The target is a plasmid stabilization protein from Pasteurellaceae, with this sequence: MPKAVRLTSKARSNIQEILQNVVEFTGWASSGEKLLREFQEQFDLIGFVPKAGKAGIIAGTREVFCRSYRIVYREYDEFVEITTILHSRRKYP

The starting binder is an antibody Fv: VH: QVQLVQSGAEVKKPGSSVKVSCKASGGTYKLYEDHWVRQAPGQGLEWIGRIISLIDWINYNQKFKGRATITADKSTSTAYMELSSLRSEDTAVYYCARGDLRKEISRFYWGQGTLVTVSS VL: QIQLTQSPSSLSASVGDRVTITCSASSSIKFSYWYQQKPGKAPKAWIYYTDNLASGVPSRFSGSGSGTDYTLTISSLQPEDFATYYCQQDHYYPLTFGGGTKVEIK

Predicted complex (target, then binder):
Amino acid sequence: MPKAVRLTSKARSNIQEILQNVVEFTGWASSGEKLLREFQEQFDLIGFVPKAGKAGIIAGTREVFCRSYRIVYREYDEFVEITTILHSRRKYP
Amino acid sequence: QVQLVQSGAEVKKPGSSVKVSCKASGGTYKLYEDHWVRQAPGQGLEWIGRIISLIDWINYNQKFKGRATITADKSTSTAYMELSSLRSEDTAVYYCARGDLRKEISRFYWGQGTLVTVSS
Amino acid sequence: QIQLTQSPSSLSASVGDRVTITCSASSSIKFSYWYQQKPGKAPKAWIYYTDNLASGVPSRFSGSGSGTDYTLTISSLQPEDFATYYCQQDHYYPLTFGGGTKVEIK
């Protein structure tokens, strides 16, 4: 059974900002949808294989990448929690 | 298939608020969007806004920003639209419509509509 | 905001007629979408991505277009096709609909 994947409030806000920026850059209402599908594919991967991500910069976290976006998560016994999503050129932590 | 059932008709006084619900049942993919569209008597369709419930990302038609509030409860698969400061020109049938966001599947399912009458 | 102008606003036609409805956008859009609505009923998805028929839509319907000009065509009108048809765009916010084309029996 894959683990449930949860998004923190911060991760949701990160995705919203990223998608809003993409829509503003392209001028297309639909341009963020492809990126959102790609994020969801990574979330599904994390649920199936929680240890797929490399050890994160912050202890206790793991990271996967979608395009040039860093997806940071923690594994718990019953679920995986996505805590932060940011462009890899941004400072992190 | 997905079925959308909306809350019942409402009669409201000017200046009040209405909250319409839209509950989905059936095989819903987790990445979906819920739209709100209204139709005044004898008139065409007008888009109010949309929510993507996975991430609580909401886009409003600017005409309704400040009066419309779109929310959702993922645990019950229910979307909500609240319209405040009602006027007689807000009398309309309010529809919810759900779209599956998978790349290879693009279809909208519509609720039955909710008549909101704002009587002077 | 993108204005979608449908033409004609209404038409009368006989069973068996070929019917063409046009939708003109004020700026270039990527796709058109079409909905059929009968009185007292919710709209039904009819055509998506300009030329794909929604599930259950008869093959006598077709869609075409690009840029600013899009069409819905019924090759041989049937009694059940009398309805109002709306075009819609999702390229720019706010999402907008055409004013509708009412197809009536002659």

Residues are numbered sequentially along each chain, not by an antibody scheme, and binder residues are labelled heavy or light. All structures and outcomes here come from computation, not from an assay.

The site is mostly helical. Target Leu7, Ile15, Leu19, Val23 and Leu36 offer a hydrophobic surface to heavy Ile52, Leu54, Ile55 and Trp57 of CDR-H2, while target Gln16 makes backbone hydrogen bonds with that loop. CDR-L3 meets target Gly27, Trp28 and Ala29, where a loop runs into a helix. CDR-H1 and CDR-H3 face a more polar stretch that includes target Glu33, Arg37 and Gln40.

Each variant is made from, and compared with, the reference: the best design so far.

## Variant 1: heavy K30R

As far as predicted binding goes, heavy K30R is neutral, and it is not kept. Heavy Lys30, in CDR-H1, has no steady target contact in the reference, and arginine only grazes target Val5. Exchanging one long, positive side chain for another probably matters little at this edge of the interface.

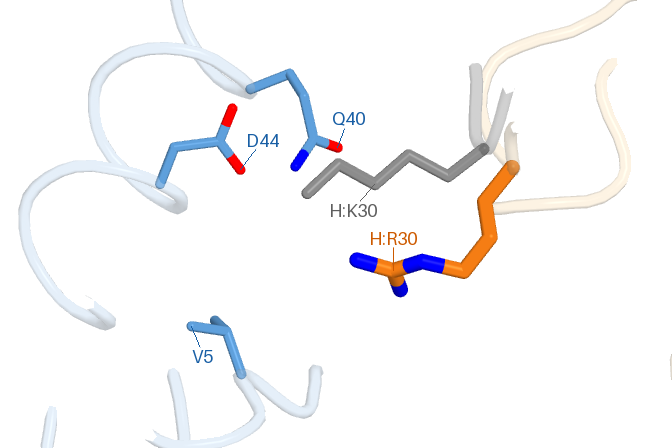
Heavy K30R near target Val5, Gln40 and Asp44, with the old side chain gray, the new one orange and target residues blue. Each close-up shows one of several predicted models, with close polar atoms joined by dashes; a bond that most other predictions lack is treated as absent in the text.

## Variant 2: light H91D

The predicted binding outlook for light H91D is strongly negative, so histidine stays. Light His91, in CDR-L3, rests against target Trp28 and shares a backbone-to-backbone hydrogen bond with target Ala29. The variant cannot be placed reliably, so its contacts are unknown. Aspartate could in principle keep the backbone bond, which points to the lost ring or the added charge as the likely cost.

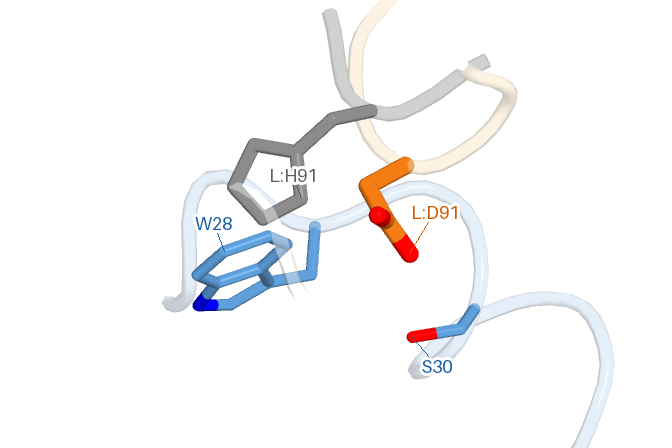
Light H91D with target Trp28 and Ser30.

## Variant 3: heavy D56Y, W57V and K103Q

Together, heavy D56Y, W57V and K103Q greatly weaken predicted binding, and the reference stands. In CDR-H2, heavy Asp56 has a backbone hydrogen bond with target Gln16, and heavy Trp57 lies across target Gln16, Leu19 and Val23. Heavy Lys103, in CDR-H3, just brushes target Arg37. No dependable pose emerges for the variant. Valine is probably too small to cover the tryptophan's patch, although this combination cannot isolate that effect.

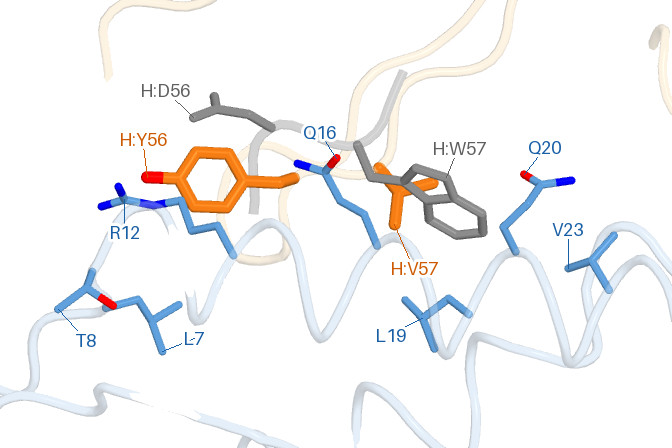
Heavy W57V and D56Y, laid onto the reference pose, with target residues including Arg12, Gln16, Leu19 and Val23.

## Variant 4: heavy L31F

The model estimates that heavy L31F diminishes binding, so it is dropped. Heavy Leu31, in CDR-H1, nestles against target Leu36, Arg37 and Gln40. Phenylalanine is also hydrophobic, but its larger, rigid ring may fit this helix surface poorly. The variant's pose is too uncertain to confirm that.

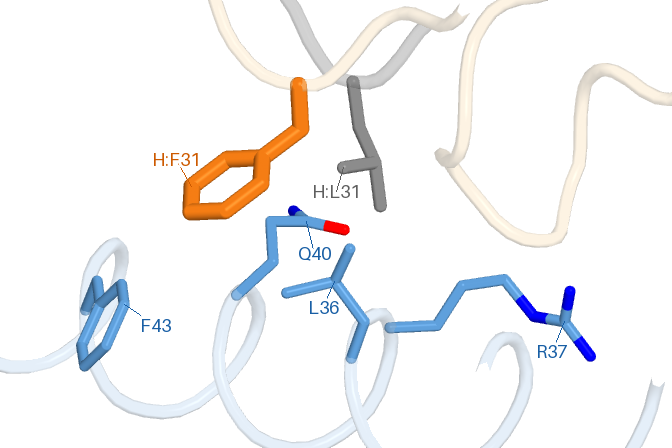
Heavy L31F with target Leu36, Arg37, Gln40 and Phe43.

## Variant 5: heavy I55L

For modelled binding, heavy I55L is detrimental, and isoleucine remains. Heavy Ile55 packs against target Ile15 and Leu36 and makes a backbone hydrogen bond with target Gln16. The leucine variant has no trustworthy placement. Since the two side chains are isomers, the loss suggests that branching matters here, beyond size and hydrophobicity.

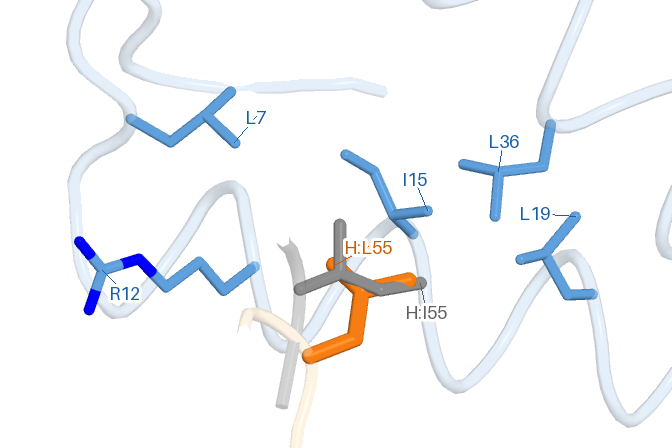
Heavy I55L with target Leu7, Arg12, Ile15, Leu19 and Leu36.

## Variant 6: heavy L101Y with light Y92F and Y93V

The computed outlook for heavy L101Y with light Y92F and Y93V is strongly negative, and none is kept. Heavy Leu101, in CDR-H3, lies against target Glu33 and has a backbone hydrogen bond with target Arg37. In CDR-L3, light Tyr92 touches target Gly27, and light Tyr93 covers target Val23 and Ala29. Added bulk at heavy 101 or the missing ring at light 93 could be responsible, but the causes cannot be separated and the new pose is unresolved.

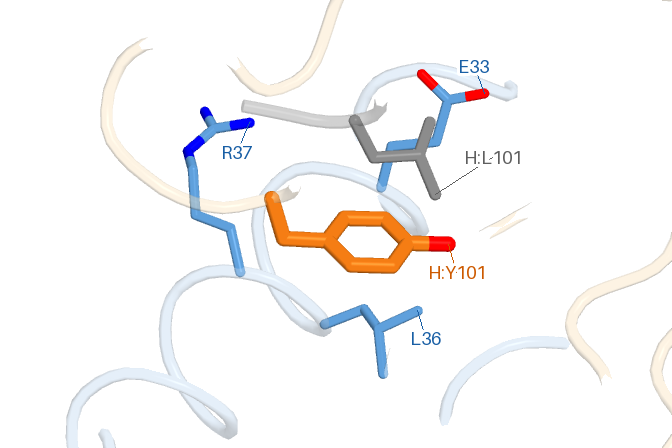
Heavy L101Y with target Glu33, Leu36 and Arg37.

## Variant 7: heavy L54Y, W57S and R102Q

Heavy L54Y, W57S and R102Q are predicted to weaken binding sharply, leaving the reference unchanged. Heavy Leu54 contacts target Leu7, while heavy Arg102, in CDR-H3, only skims target Arg37. The variant yields no reliable contacts. Small, polar serine seems a poor substitute for heavy Trp57 over target Leu19 and Val23, though the other mutations may contribute.

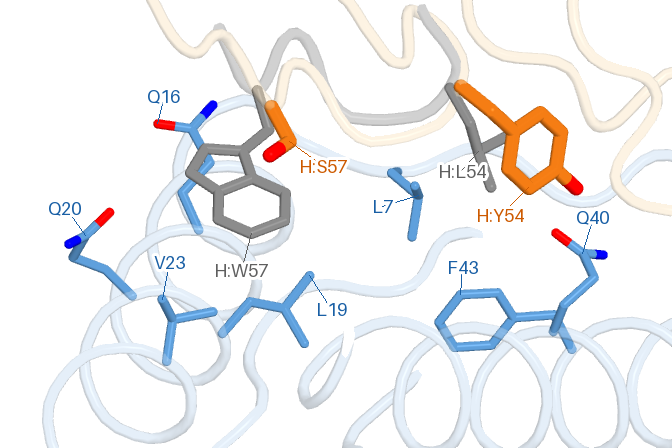
Heavy L54Y and W57S, laid onto the reference pose, with target residues including Leu7, Gln16, Leu19 and Val23.

## Variant 8: light Y93I

The model estimates that light Y93I greatly diminishes binding, so it is discarded. Light Tyr93 sits against target Val23 and Ala29, whereas isoleucine's placement is uncertain. As with valine in variant 6, a branched aliphatic side chain may be unable to replace the reach and flat face of a ring.

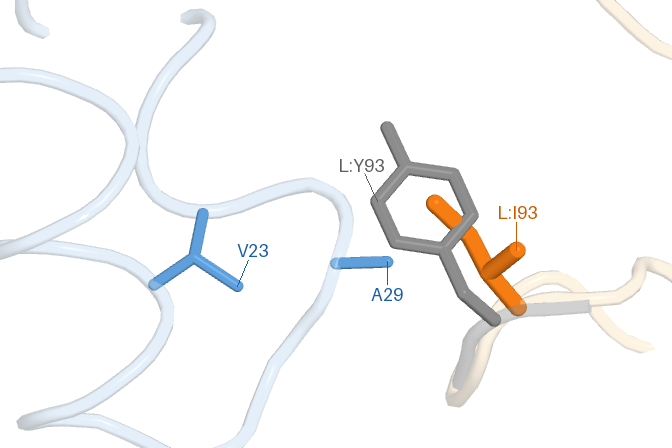
Light Y93I with target Val23 and Ala29.

## Variant 9: heavy W57A and K103E with light D90M

As far as predicted binding goes, heavy W57A and K103E with light D90M are highly detrimental, and all are dropped. Heavy Lys103 makes only glancing contact with target Arg37, as does light Asp90, in CDR-L3, with target Ala29 and Ser30. Alanine removes the whole ring system of heavy Trp57, making it the natural suspect. However, the other mutations alter charge, and there is no firm pose to inspect.

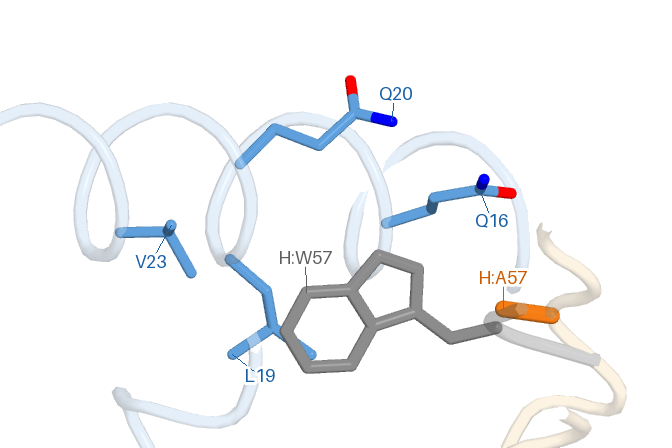
Heavy W57A with target Gln16, Leu19, Gln20 and Val23.

## Variant 10: heavy W57L

The predicted binding outlook for heavy W57L is strongly negative, and tryptophan stays. Changing this position alone is enough to leave the complex without a convincing arrangement. Leucine preserves hydrophobicity, so the broad indole surface spanning target Gln16, Leu19 and Val23 is probably what counts. That reading also fits the valine, serine and alanine variants.

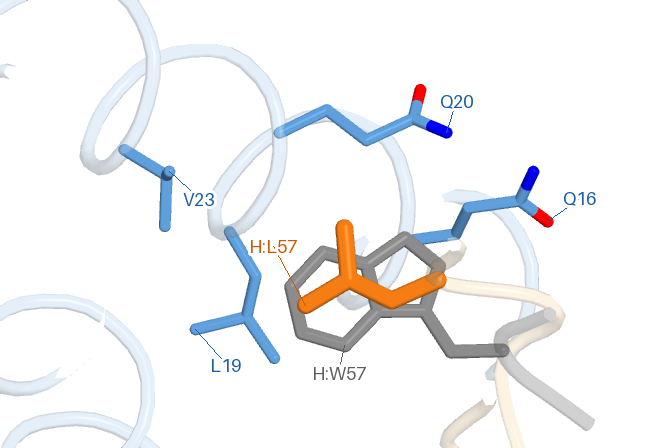
Heavy W57L with target Gln16, Leu19, Gln20 and Val23.

## Variant 11: heavy I52A, I55E and D56F

Heavy I52A, I55E and D56F greatly weaken modelled binding and are set aside. Both isoleucines press on target Leu36, and heavy Ile55 also meets target Ile15. Alanine would reduce that packing, while glutamate would bring charge to a hydrophobic patch. These explanations remain tentative, because the pose is uncertain and heavy Asp56, beside target Gln16, changes too.

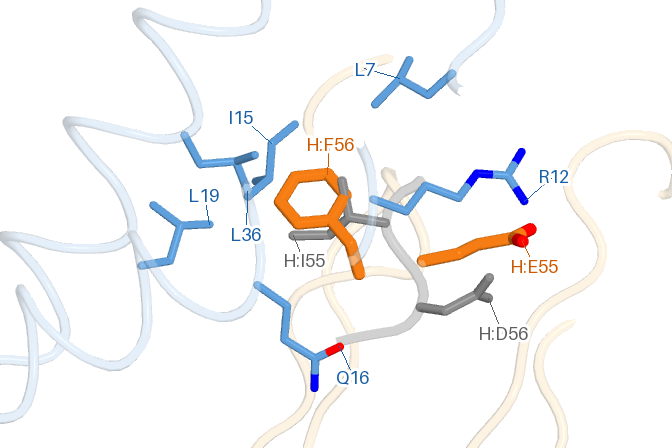
Heavy D56F and I55E with target residues including Ile15, Gln16 and Leu36.

## Variant 12: heavy D56G

The model estimates that heavy D56G leaves binding about the same, so the reference holds. The backbone hydrogen bond with target Gln16 gives way to a faint contact, and light Asp90 now lies near the like-charged target Glu33. The heavy Asp56 side chain appears dispensable, although this does not show whether the bulky rings tried there earlier are tolerated.

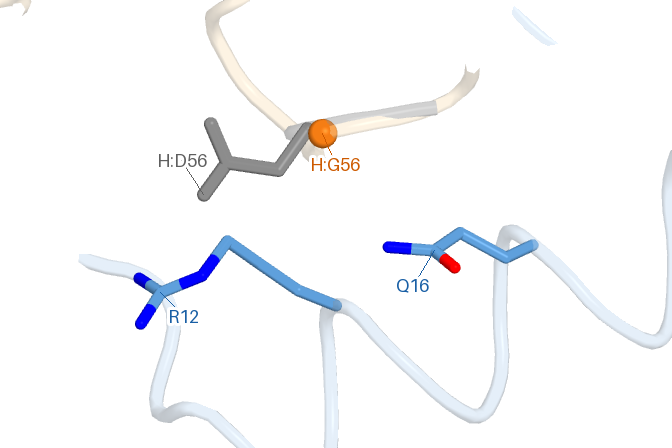
Heavy D56G with target Arg12 and Gln16.

## Variant 13: light Y93F

For predicted binding, light Y93F is beneficial, and this variant becomes the reference. Tyrosine contacts target Val23 and Ala29, while phenylalanine here packs only on Ala29, so the contacts alone do not explain the gain. Plausibly, removing the hydroxyl suits this nonpolar spot while preserving the ring that valine and isoleucine lack.

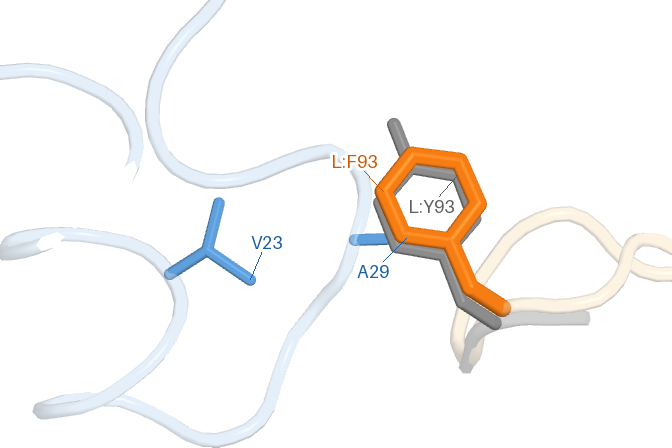
Light Y93F with target Val23 and Ala29.

## Variant 14: heavy L31I with light K30R and L95F

The computed outlook for heavy L31I with light K30R and L95F is positive, and all three join light Y93F in the reference. Heavy Ile31 keeps target Leu36 and Gln40 but loses Arg37. In CDR-L1, light Arg30 trades lysine's contact with target Trp28 for target Ser30 and approaches the like-charged target Arg37. In CDR-L3, light Phe95 reaches target Ala29, whereas leucine has no steady contact.

Elsewhere, heavy Ile55, Leu101 and Arg102 gain packing against target Arg12, Leu36 and Gln40, respectively. Broader packing may outweigh the charge repulsion, but no single mutation can take the credit.

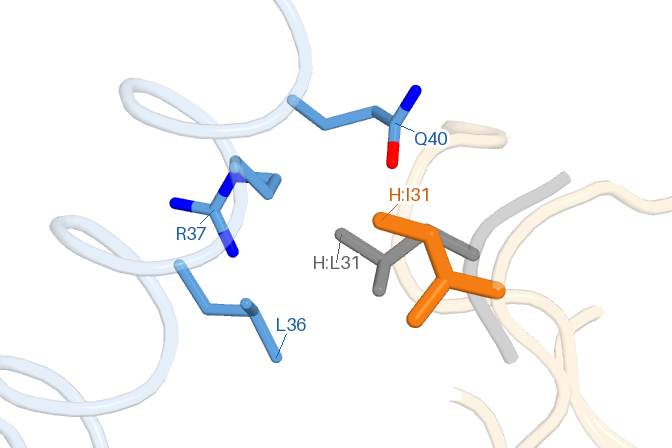
Heavy L31I with target Leu36, Arg37 and Gln40.

## Variant 15: heavy G99R

Heavy G99R weakens predicted binding and is not kept. Heavy Gly99, in CDR-H3, has no steady target contact. Arginine forms a salt bridge with target Glu33, and light Tyr92 gains contact with target Gly27. However, heavy Trp57 loses its packing on target Gly32, and heavy Leu101 loses target Leu36. Accommodating the long side chain may disturb packing that is worth more than the salt bridge.

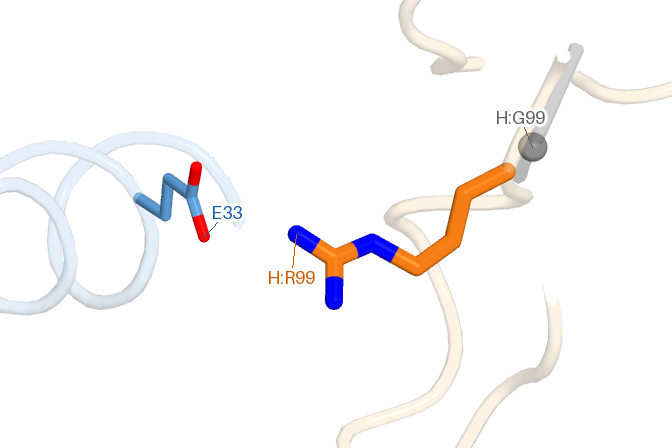
Heavy G99R with target Glu33.

## The resulting design

The best design is variant 14, which carries heavy L31I and light K30R, Y93F and L95F. Its predicted binding is far better than the starting design's, and its interface is modelled with confidence.

Its sequence is: VH: QVQLVQSGAEVKKPGSSVKVSCKASGGTYKIYEDHWVRQAPGQGLEWIGRIISLIDWINYNQKFKGRATITADKSTSTAYMELSSLRSEDTAVYYCARGDLRKEISRFYWGQGTLVTVSS VL: QIQLTQSPSSLSASVGDRVTITCSASSSIRFSYWYQQKPGKAPKAWIYYTDNLASGVPSRFSGSGSGTDYTLTISSLQPEDFATYYCQQDHYFPFTFGGGTKVEIK

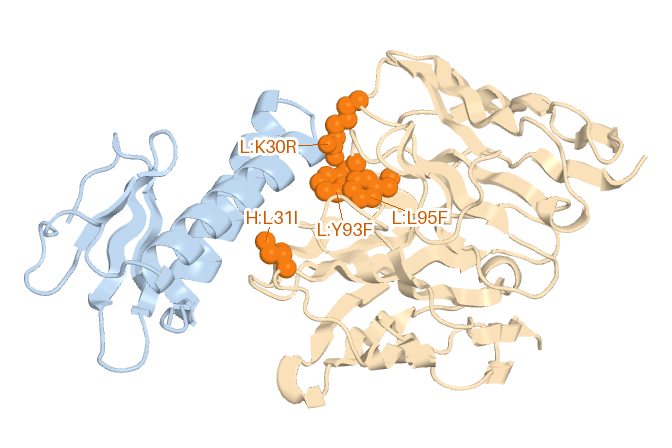
The whole final complex, with the target pale blue, the binder pale orange and side chains that differ from the start as orange spheres.

## What this target wants

The predictions favor closely fitted hydrophobic side chains on the helices. Heavy 57 calls for tryptophan, which covers target Leu19, Val23 and Gly32. Heavy 55 prefers isoleucine against target Arg12, Ile15 and Leu36. An aliphatic residue suits heavy 31, beside target Leu36 and Gln40. Heavy Ile52, Leu54 and Leu101 add packing, though none is tested alone.

Around target Trp28 and Ala29, the predictions favor rings. Light His91 packs on target Trp28 and hydrogen-bonds with target Ala29 and Ser30. In the final complex, light Phe93 touches both target Val23 and Ala29, with light Tyr92 on target Trp28 and light Phe95 on target Ala29.

Charge is a less certain guide. Heavy Lys30 and Arg102 form salt bridges with target Asp44, as heavy Arg50 does with target Glu33, yet heavy Glu33 and light Asp90 also sit near that same target glutamate. The predictions argue against shrinking heavy Trp57, reshaping heavy Ile55, putting phenylalanine at heavy 31, removing the rings at light 91 or 93, and gaining a salt bridge at the expense of hydrophobic packing.